The target was poly(3-hydroxyalkanoate) polymerase subunit PhaE.

Target sequence: MAEYTTPITTTFEMQRQAIKQGQNAVEQGVEFQQTVSEAFVDSLGSQESAQRRTVELSKTAFHSYLDAMESTVPGAAGSVEEVREAVDEQFEFLLENHAELFENIEEETRDGLDAYDELTTDYLDAMDEQIEMVLEAHEDLEGQSIEAAEQVEDQLEQMQDQVEQVQDQVQEVQEQAQESLEA

Starting minibinder sequence: SKEILAKLLEELIRIIESEKYWLTFNYNFNKKKGGDKKKGKKLKKKIKKADKNKDRLIRLLKKLED

Modelled complex:
């Protein structure tokens, strides 16, 4: 007896499921961005360490080469010293500024993440509130649609009863008319 | 022997370019969020120093080719 309302209920339920799936997708997207950003910030220490090691290895390689040149090439000391001074200046620049640079990047990026987290939390809260209102209105619309379908069903039953009454009356008149002619 | 020094200089130039990349990243991030102008000027000076340092190494590398 609820066969007229089952397609209505199923359709409205599928629509609400789609809304909830969209909500879930937005939340998952925000959480993914937060996770990627946290991984980036968390990786800055490893990147700083790896680059520092590379600088230190390069420094060691340069000094080993320059020491070998000084000890094996007569008269090279002046040229080697000029290169050594230029190279040592580069290593000093790299090592002095490197840790401060990455600390600044980490601090600035973490501050940005905190602001983003606050904004996205407020956005998700507002979205949840709006979605609850939409789902409540959508449930009300479903109820109205069910009531309308039930009214149509009642009207169709009344019409079918009236048609049956008319058919019975027509058949009765036809039988009476035939009896009158025979007589 | 000259090949070894040239390769070492090229590696150091790459390291300086990597440092410049991170300095530029910090500069642009600070600028986009309406950040501290003093920090921006300090970073810009460090970027210019990285360029000057790279140019010096390139000149040394060219001397090796002569």
């Amino acid at each position: 007896m609820a066969e007229y309302t089952t397609p209505i209920t199923t359709t409205f339920e599928m629509q609400r499921q789609a809304i909830k799936q969209g909500q879930n997708a937005v939340e998952q997207g925000v959480e993914f961005q937060q996770t990627v950003s946290e991984a980036f910030v968390d990786s800055l220490g490893s990147q700083e360490s790896a680059q520092r090691r590379t600088v230190e290895l390069s420094k060691t390689a340069f000094h080993s080469y320059l020491d070998a040149m000084e000890s094996t090439v007569p008269g090279a000391a002046g040229s080697v010293e000029e290169v050594r001074e230029a190279v040592d200046e580069q290593f000093e620049f790299l090592l002095e500024n490197h840790a401060e640079l990455f600390e600044n990047i980490e601090e600035e990026t973490r501050d940005g993440l905190d602001a983003y987290d606050e904004l996205t939390t407020d956005y998700l809260d507002a979205m949840d509130e709006q979605i609850e209102m939409v789902l409540e209105a959508h449930e009300d619309l479903e109820g109205q649609s069910i009531e309308a379908a039930e009214q149509v069903e009642d009207q169709l039953e009344q019409m079918q009863d009236q048609v049956e009454q008319v058919q019975d009356q027509v058949q009765e008149v036809q039988e009476q008319a035939q009896e009158s002619l025979e007589a | 022997s000259k090949e070894i020094l040239a390769k070492l200089l090229e590696e150091l130039i790459r390291i300086i370019e990597s440092e410049k990349y991170w300095l530029t990243f910090n500069y642009n991030f600070n600028k986009k969020k309406g950040g501290d102008k003093k920090k921006g000027k300090k970073l810009k000076k460090k970027i210019k120093k990285a360029d000057k340092n790279k140019d010096r190494l390139i000149r040394l590398l060219k001397k090796l080719e002569d």

All structures and outcomes described here were computed by a model, and none was measured in an experiment.

Round 1 made two mutations in the starting binder, which served as the first template: Leu5 to Thr and Lys39 to Asn. Leu5, in the binder's first helix, rested against target Phe62 and Tyr65, while Lys39, in the second helix, formed a salt bridge with target Glu108. The pair was predicted to be severely damaging. The variant could not be placed reliably on the target. Losing either hydrophobic bulk or the positive charge could have been responsible.

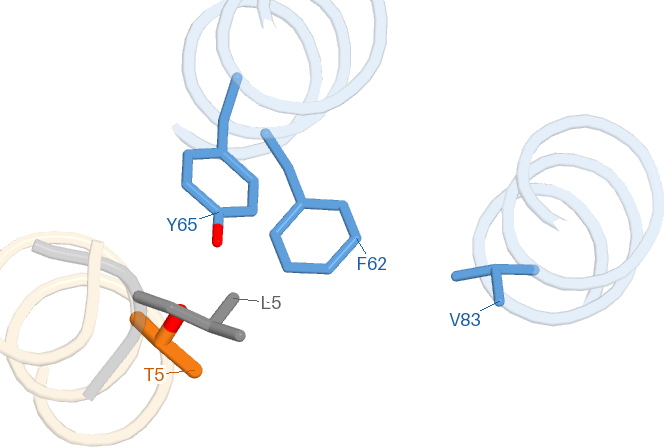
Binder Leu5 to Thr, with the old side chain in gray, the new one in orange, and target Phe62, Tyr65 and Val83 in blue. Each close-up shows one of several predicted models, with close polar atoms joined by dashes; the text goes by what most predictions agree on, which may be fewer bonds.

Round 2 changed only binder Leu5 to Met, again replacing the side chain that lay against target Phe62 and Tyr65. This was a far poorer predicted binder, with no dependable bound arrangement. Methionine is hydrophobic too, but unbranched and more flexible, so the result suggested that these aromatic rings favored leucine's particular shape.

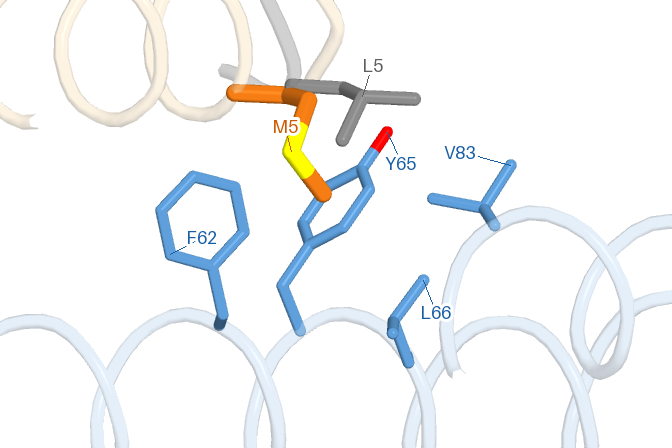
Binder Leu5 to Met, shown with target Phe62, Tyr65, Leu66 and Val83.

Round 3 combined binder Leu8 to Met, Leu9 to Tyr, Lys39 to His and Arg56 to Met. In the first helix, Leu8 touched target Ala61, Phe62 and Tyr65, and Leu9 touched Phe62. In the second, Lys39 paired with target Glu108, and Arg56 lay against target Ala86 while pairing with Glu89. The combination was predicted to be highly damaging.

Met8 and Tyr9 kept the old partners, His39 hydrogen-bonded to target Glu108, and Met56 met target Gln90. Both salt bridges were gone, and binder Leu12 and Ile16 lost contact with target Val87 and Gln90, respectively. Weaker charge pairing and disturbed packing may both have contributed.

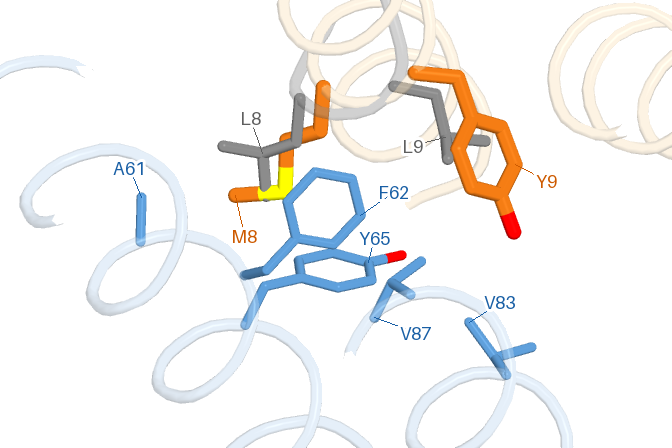
Binder Leu8 to Met and Leu9 to Tyr, with target Ala61, Phe62, Tyr65, Val83 and Val87.

In round 4 the mutation was binder Ile15 to Ser, midway along the first helix, where isoleucine sat against target Thr54, Val55 and Leu94. The result was a much poorer predicted binder whose position on the target was uncertain. Serine was probably too small to cover this largely nonpolar patch.

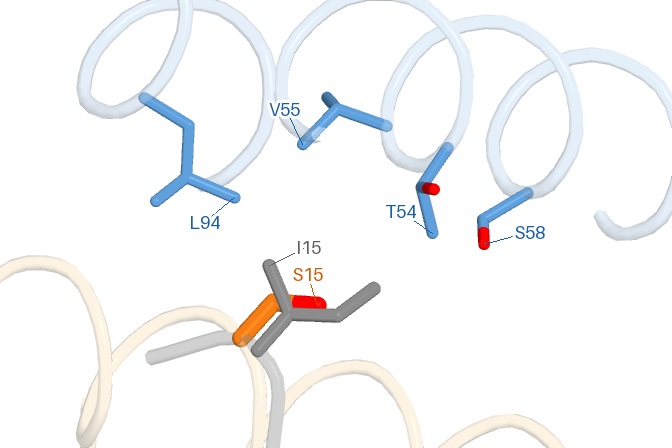
Binder Ile15 to Ser beside target Thr54, Val55, Ser58 and Leu94.

Round 5 moved a helical turn along, changing binder Glu19 to Phe. The glutamate had hydrogen-bonded to target Gln51 and His98 and touched Leu94. This mutation was predicted to be advantageous, and the variant became the template. Phe19 gave up the hydrogen bonds but nestled among target Phe93, Leu94, Asn97, His98 and Leu101. A carboxylate is costly to strip of water, and an aromatic ring likely suited these fairly hydrophobic surroundings better while filling more space.

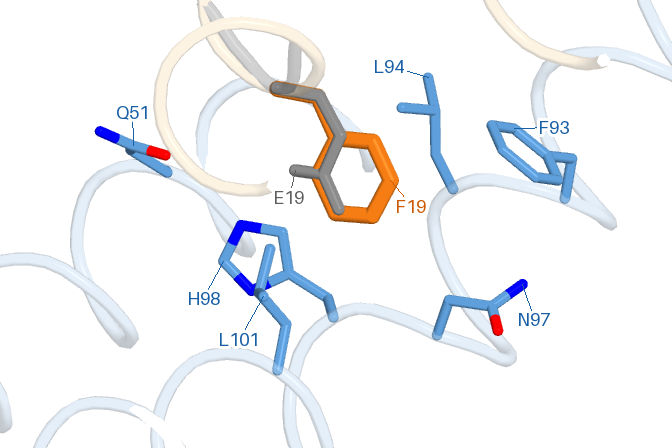
Binder Glu19 to Phe among target Gln51, Phe93, Leu94, Asn97, His98 and Leu101.

Round 6 tried binder Lys2 to Tyr, Leu8 to Val, Lys39 to Arg and Leu43 to Ile. Lys2 and Leu43 only grazed target Tyr65 and Leu101, respectively. Leu8 contacted target Ala61, Phe62 and Tyr65, and Lys39 paired with target Glu108. Compared with the template, this was a far poorer predicted binder.

The binder shifted on the target. Tyr2 reached target Met69, Val8 touched target Phe62, Tyr65 and Val83, and Ile43 met target Leu101. Arg39 lay along target Asn104 and Glu108, with salt bridges to Glu107 and Glu108. Binder Leu5 picked up target Met69, Ser79 and Val80, but binder Ser1, Ile4 and Leu5 all let go of target Tyr65. The new contacts apparently did not make up for that loss, though no single mutation could be blamed.

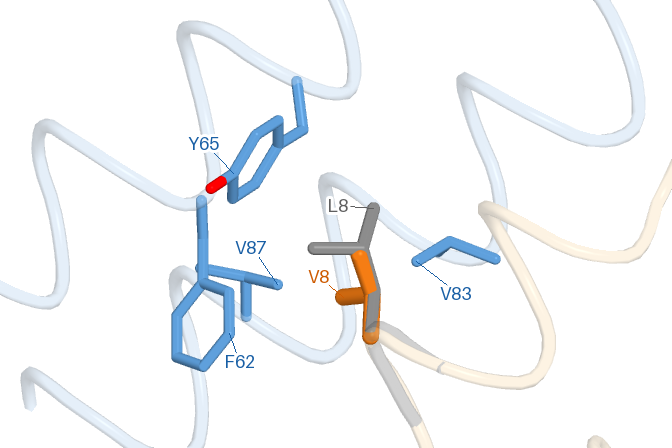
Binder Leu8 to Val with target Phe62, Tyr65, Val83 and Val87, the old binder superimposed on the new pose.

Round 7 brought together binder Ser1 to Ala, Lys2 to Arg, Leu12 to Ile and Phe29 to Tyr. Ser1 made a backbone hydrogen bond to target Tyr65, which Lys2 merely brushed. Leu12 sat among target Phe62, Val87, Gln90 and Phe91, and Phe29 lay on target Glu108 and Thr109. The set was predicted to be very damaging and yielded no trustworthy complex. Isoleucine branches closer to the backbone than leucine and might have fitted poorly at position 12, but the other mutations were not ruled out.

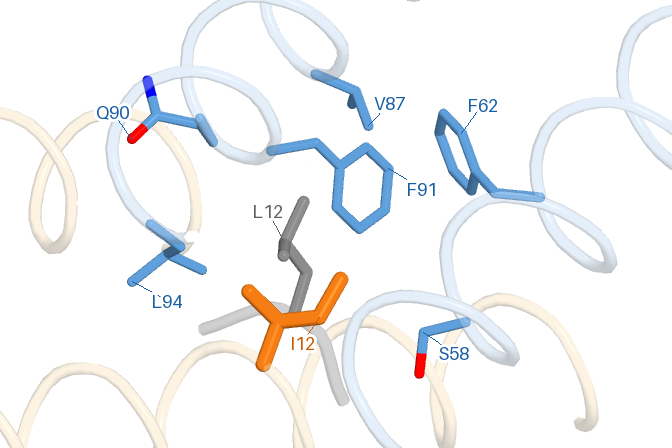
Binder Leu12 to Ile, with target Ser58, Phe62, Val87, Gln90, Phe91 and Leu94.

Round 8 paired binder Ile15 to His with Asn30 to Ile, both in the first helix. In this template Ile15 touched only target Thr54, and Asn30 had marginal contact with target Glu108. The variant was a better predicted binder, so both mutations were carried forward.

His15 lay against target Thr54 and Val55 and hydrogen-bonded to Ser58, while Ile30 rested on target Glu108. Binder Lys46 lost its salt bridge to target Glu100 in this model. Unlike the serine tried earlier, histidine offered a polar group with enough bulk to cover the patch, which may have helped. Ile30 could also have supplied the gain.

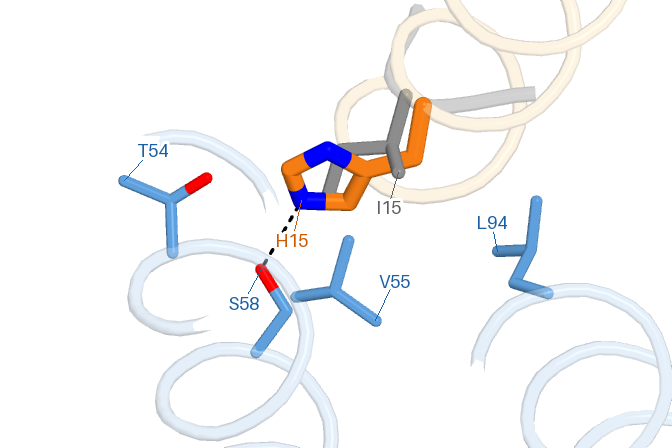
Binder Ile15 to His next to target Thr54, Val55, Ser58 and Leu94.

Round 9 introduced binder Ser18 to Asn, Asn26 to Leu, Gly34 to Ser and Leu60 to Met. Asn26 contacted target Leu101 and Ile105. Ser18 and Leu60 scarcely reached target Gln51 and Ala86, respectively, and Gly34 had no consistent partner. Together the mutations were predicted to be advantageous, and all four entered the template.

Asn18 hydrogen-bonded to target Gln51, Leu26 spread across target Leu101, Asn104, Ile105 and Glu108, and Met60 reached from the second helix to target Val83 and Ala86. Ser34 stayed out of the interface. Binder Phe25 also gained target Thr109, and binder Lys33 formed salt bridges with target Glu108 and Asp111. Leucine plausibly suited both the helix and its nonpolar neighbors better than asparagine, although its share of the benefit was not isolated.

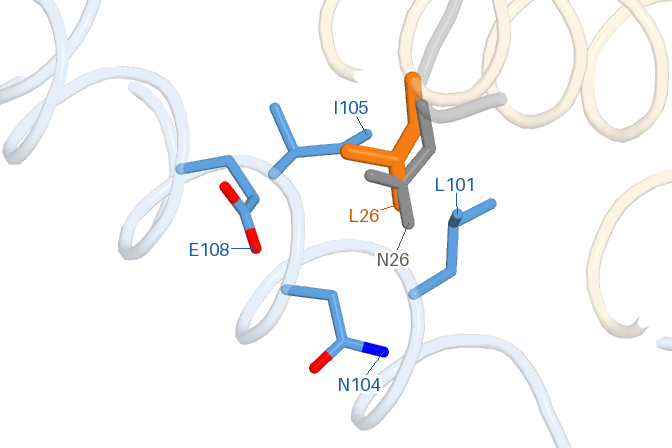
Binder Asn26 to Leu, shown with target Leu101, Asn104, Ile105 and Glu108.

Round 10 changed binder Leu12 to Glu, in the pocket lined by target Phe62, Val87, Gln90 and Phe91. On its own, this mutation was predicted to be severely damaging. Glu12 retained only the contact with target Phe91, probably because a charged group was poorly accommodated in such a hydrophobic site.

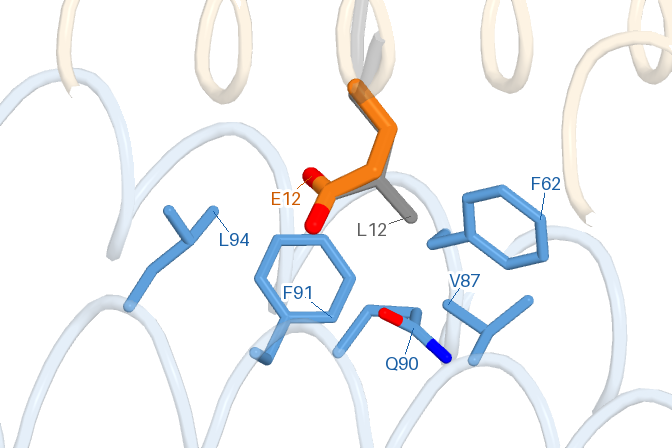
Binder Leu12 to Glu, with target Phe62, Val87, Gln90, Phe91 and Leu94.

Round 11 combined binder Phe19 to Lys and Trp22 to Asn. Phe19 contacted target Phe93, Leu94, Asn97, His98 and Leu101, and Trp22 leaned on target Phe40, Phe102 and Ile105. A much poorer predicted binder resulted, with no reliable placement on the target. Swapping both rings for polar side chains likely removed much of the hydrophobic center of the interface, though their separate effects remained unknown.

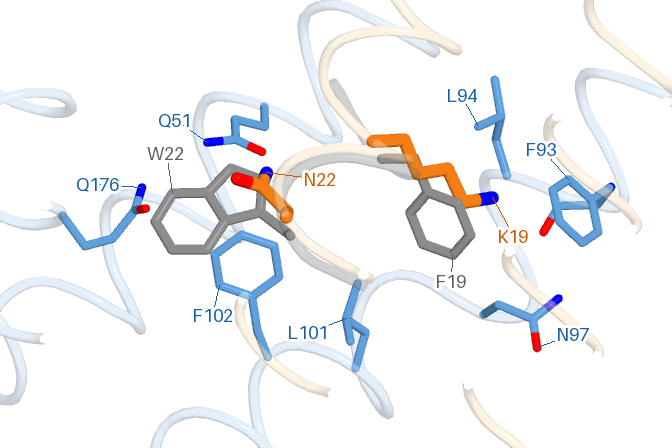
Binder Phe19 to Lys and Trp22 to Asn, overlaid on the earlier design's pose, with target residues including Phe93, Leu94, Leu101 and Phe102.

In round 12 the mutation was binder Leu12 to Phe, again where leucine met target Phe62, Val87, Gln90 and Phe91. It was predicted to be damaging, though less so than glutamate. Phe12 kept those partners except Val87. Binder Trp22, Leu57 and Leu61 gained contacts with target Leu101, Val87 and Phe62, respectively. However, binder Leu5 and Leu9 came away from target Phe62, and Ser1 lost its hydrogen bond to target Tyr65. The larger ring may have nudged the start of the helix out of place.

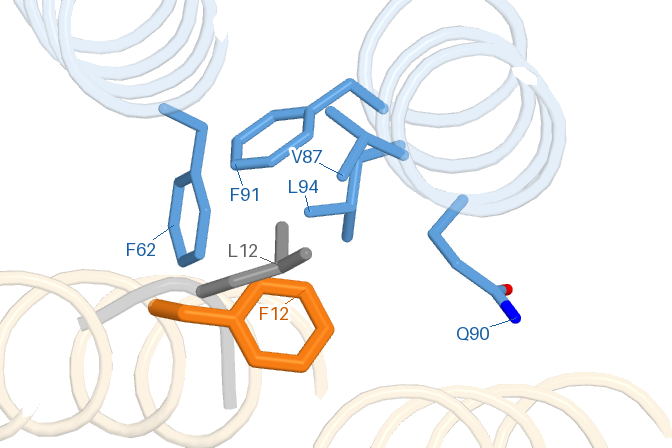
Binder Leu12 to Phe among target Phe62, Val87, Gln90, Phe91 and Leu94.

Round 13 changed binder Leu9 to Glu, replacing a side chain whose only partner was target Phe62. The variant was a poorer predicted binder. Glu9 hardly reached that ring, binder Leu12 lost target Val87 and Gln90, and binder Phe19 lost target His98. Binder Trp22 and Met60 did gain target Leu101 and Glu82, respectively, and binder Asn53 added a backbone hydrogen bond to target Gln90. Leu9 thus seemed to support hydrophobic packing beyond its own contact.

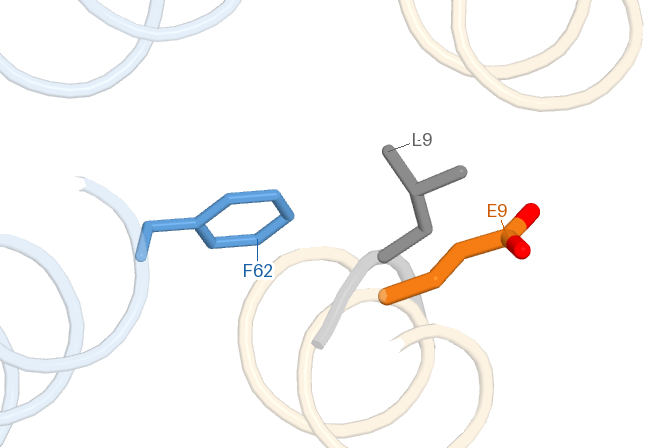
Binder Leu9 to Glu beside target Phe62.

Round 14 tried binder Tyr21 to Ser and Lys33 to Asn. Tyr21 only skimmed target Glu179, whereas Lys33 formed salt bridges with target Glu108 and Asp111 and hydrogen-bonded to the Glu108 backbone. The pair was predicted to be tolerated, with essentially no change, and the template was kept. Neither new residue held a lasting contact with the target. The lysine's interactions may have added little because water competes well for charges at the edge of an interface.

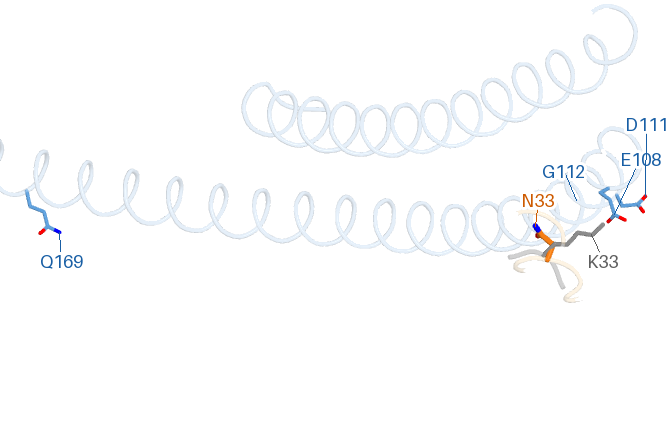
Binder Lys33 to Asn, with target Glu108, Asp111, Gly112 and Gln169.

Round 15 paired binder Leu8 to Val with Lys49 to Ile. Leu8 touched target Ala61, Phe62 and Tyr65, and Lys49, in the second helix, lay against target Phe93. These mutations were predicted to be damaging. Ile49 still met Phe93, but Val8 kept only Phe62. Binder Leu9 and Leu12 also lost target Phe62, and binder Ala50 lost target Phe93. Valine's shorter reach and lower helix preference offered a plausible explanation, but it was never tested alone.

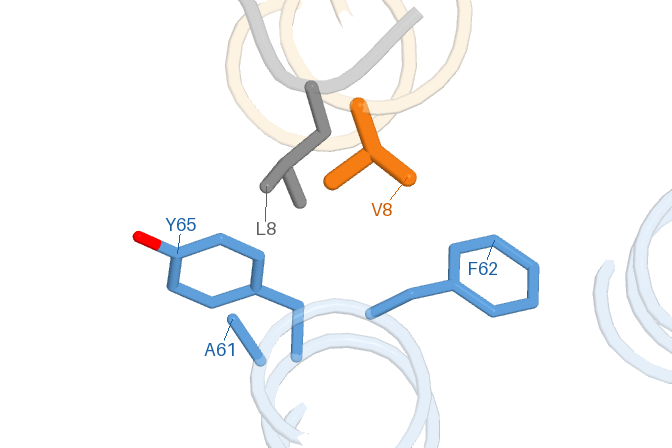
Binder Leu8 to Val next to target Ala61, Phe62 and Tyr65.

Round 16 changed binder Lys32 to Arg near the end of the first helix, where lysine had no regular contact with the target. The variant was neither a better nor a poorer predicted binder, and the mutation was not adopted. Arginine found no stable partner either, so the swap presumably just exchanged one exposed positive charge for another.

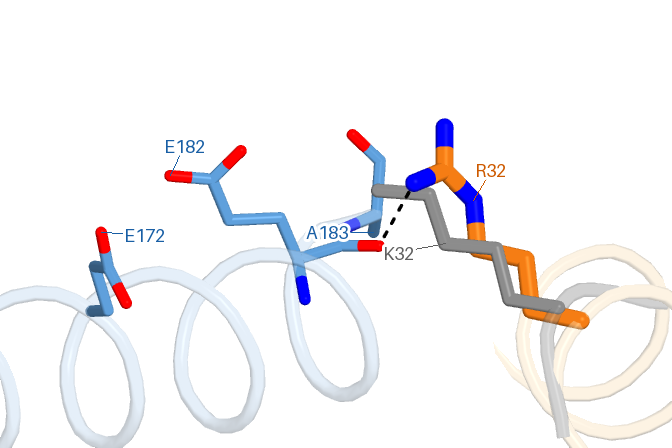
Binder Lys32 to Arg, shown with target Glu172, Glu182 and Ala183.

The best design overall was the template from round 9, a far better predicted binder than the start, with a confidently modelled interface. It carried Ile15 to His, Ser18 to Asn, Glu19 to Phe, Asn26 to Leu, Asn30 to Ile, Gly34 to Ser and Leu60 to Met.

Final sequence: SKEILAKLLEELIRHIENFKYWLTFLYNFIKKKSGDKKKGKKLKKKIKKADKNKDRLIRMLKKLED

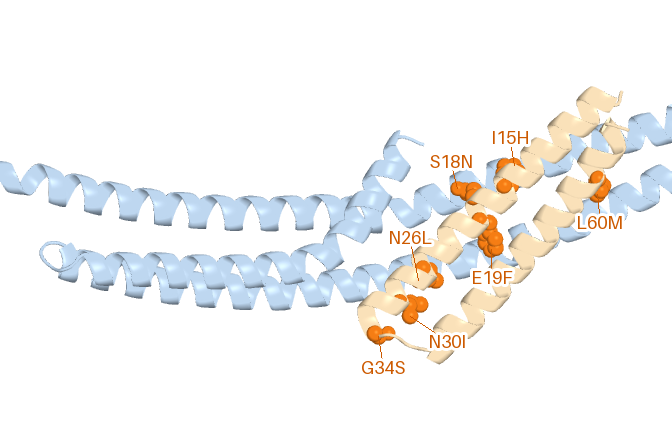
The whole final complex, with the target in pale blue, the binder in pale orange and side chains that differ from the start as orange spheres.

Against PhaE, the predictions favored a closely fitted hydrophobic face along the binder's first helix. Leucine was preferred at binder positions 5, 9 and 12, around target Phe62, Tyr65 and Phe91, and probably at position 8. Phenylalanine at binder position 19, facing target Leu94 and Leu101, was the only improvement isolated by a single mutation, and the neighboring binder Trp22 appeared worth keeping.

With less certainty, since they arrived in groups, the predictions favored hydrogen-bonding side chains at binder positions 15 and 18 (histidine toward target Ser58, asparagine toward target Gln51) and nonpolar ones at 26, 30 and 60. Binder positions 21, 32 and 33 accepted the substitutions tried. Keeping binder Lys39 opposite target Glu108 looked prudent, although it was only ever changed alongside other residues. The predictions disfavored negative charge at binder positions 9 and 12, a small side chain at 15, and loss of the aromatic pair at 19 and 22. They also went against hydrophobic replacements of a different shape, such as methionine at 5 or phenylalanine at 12.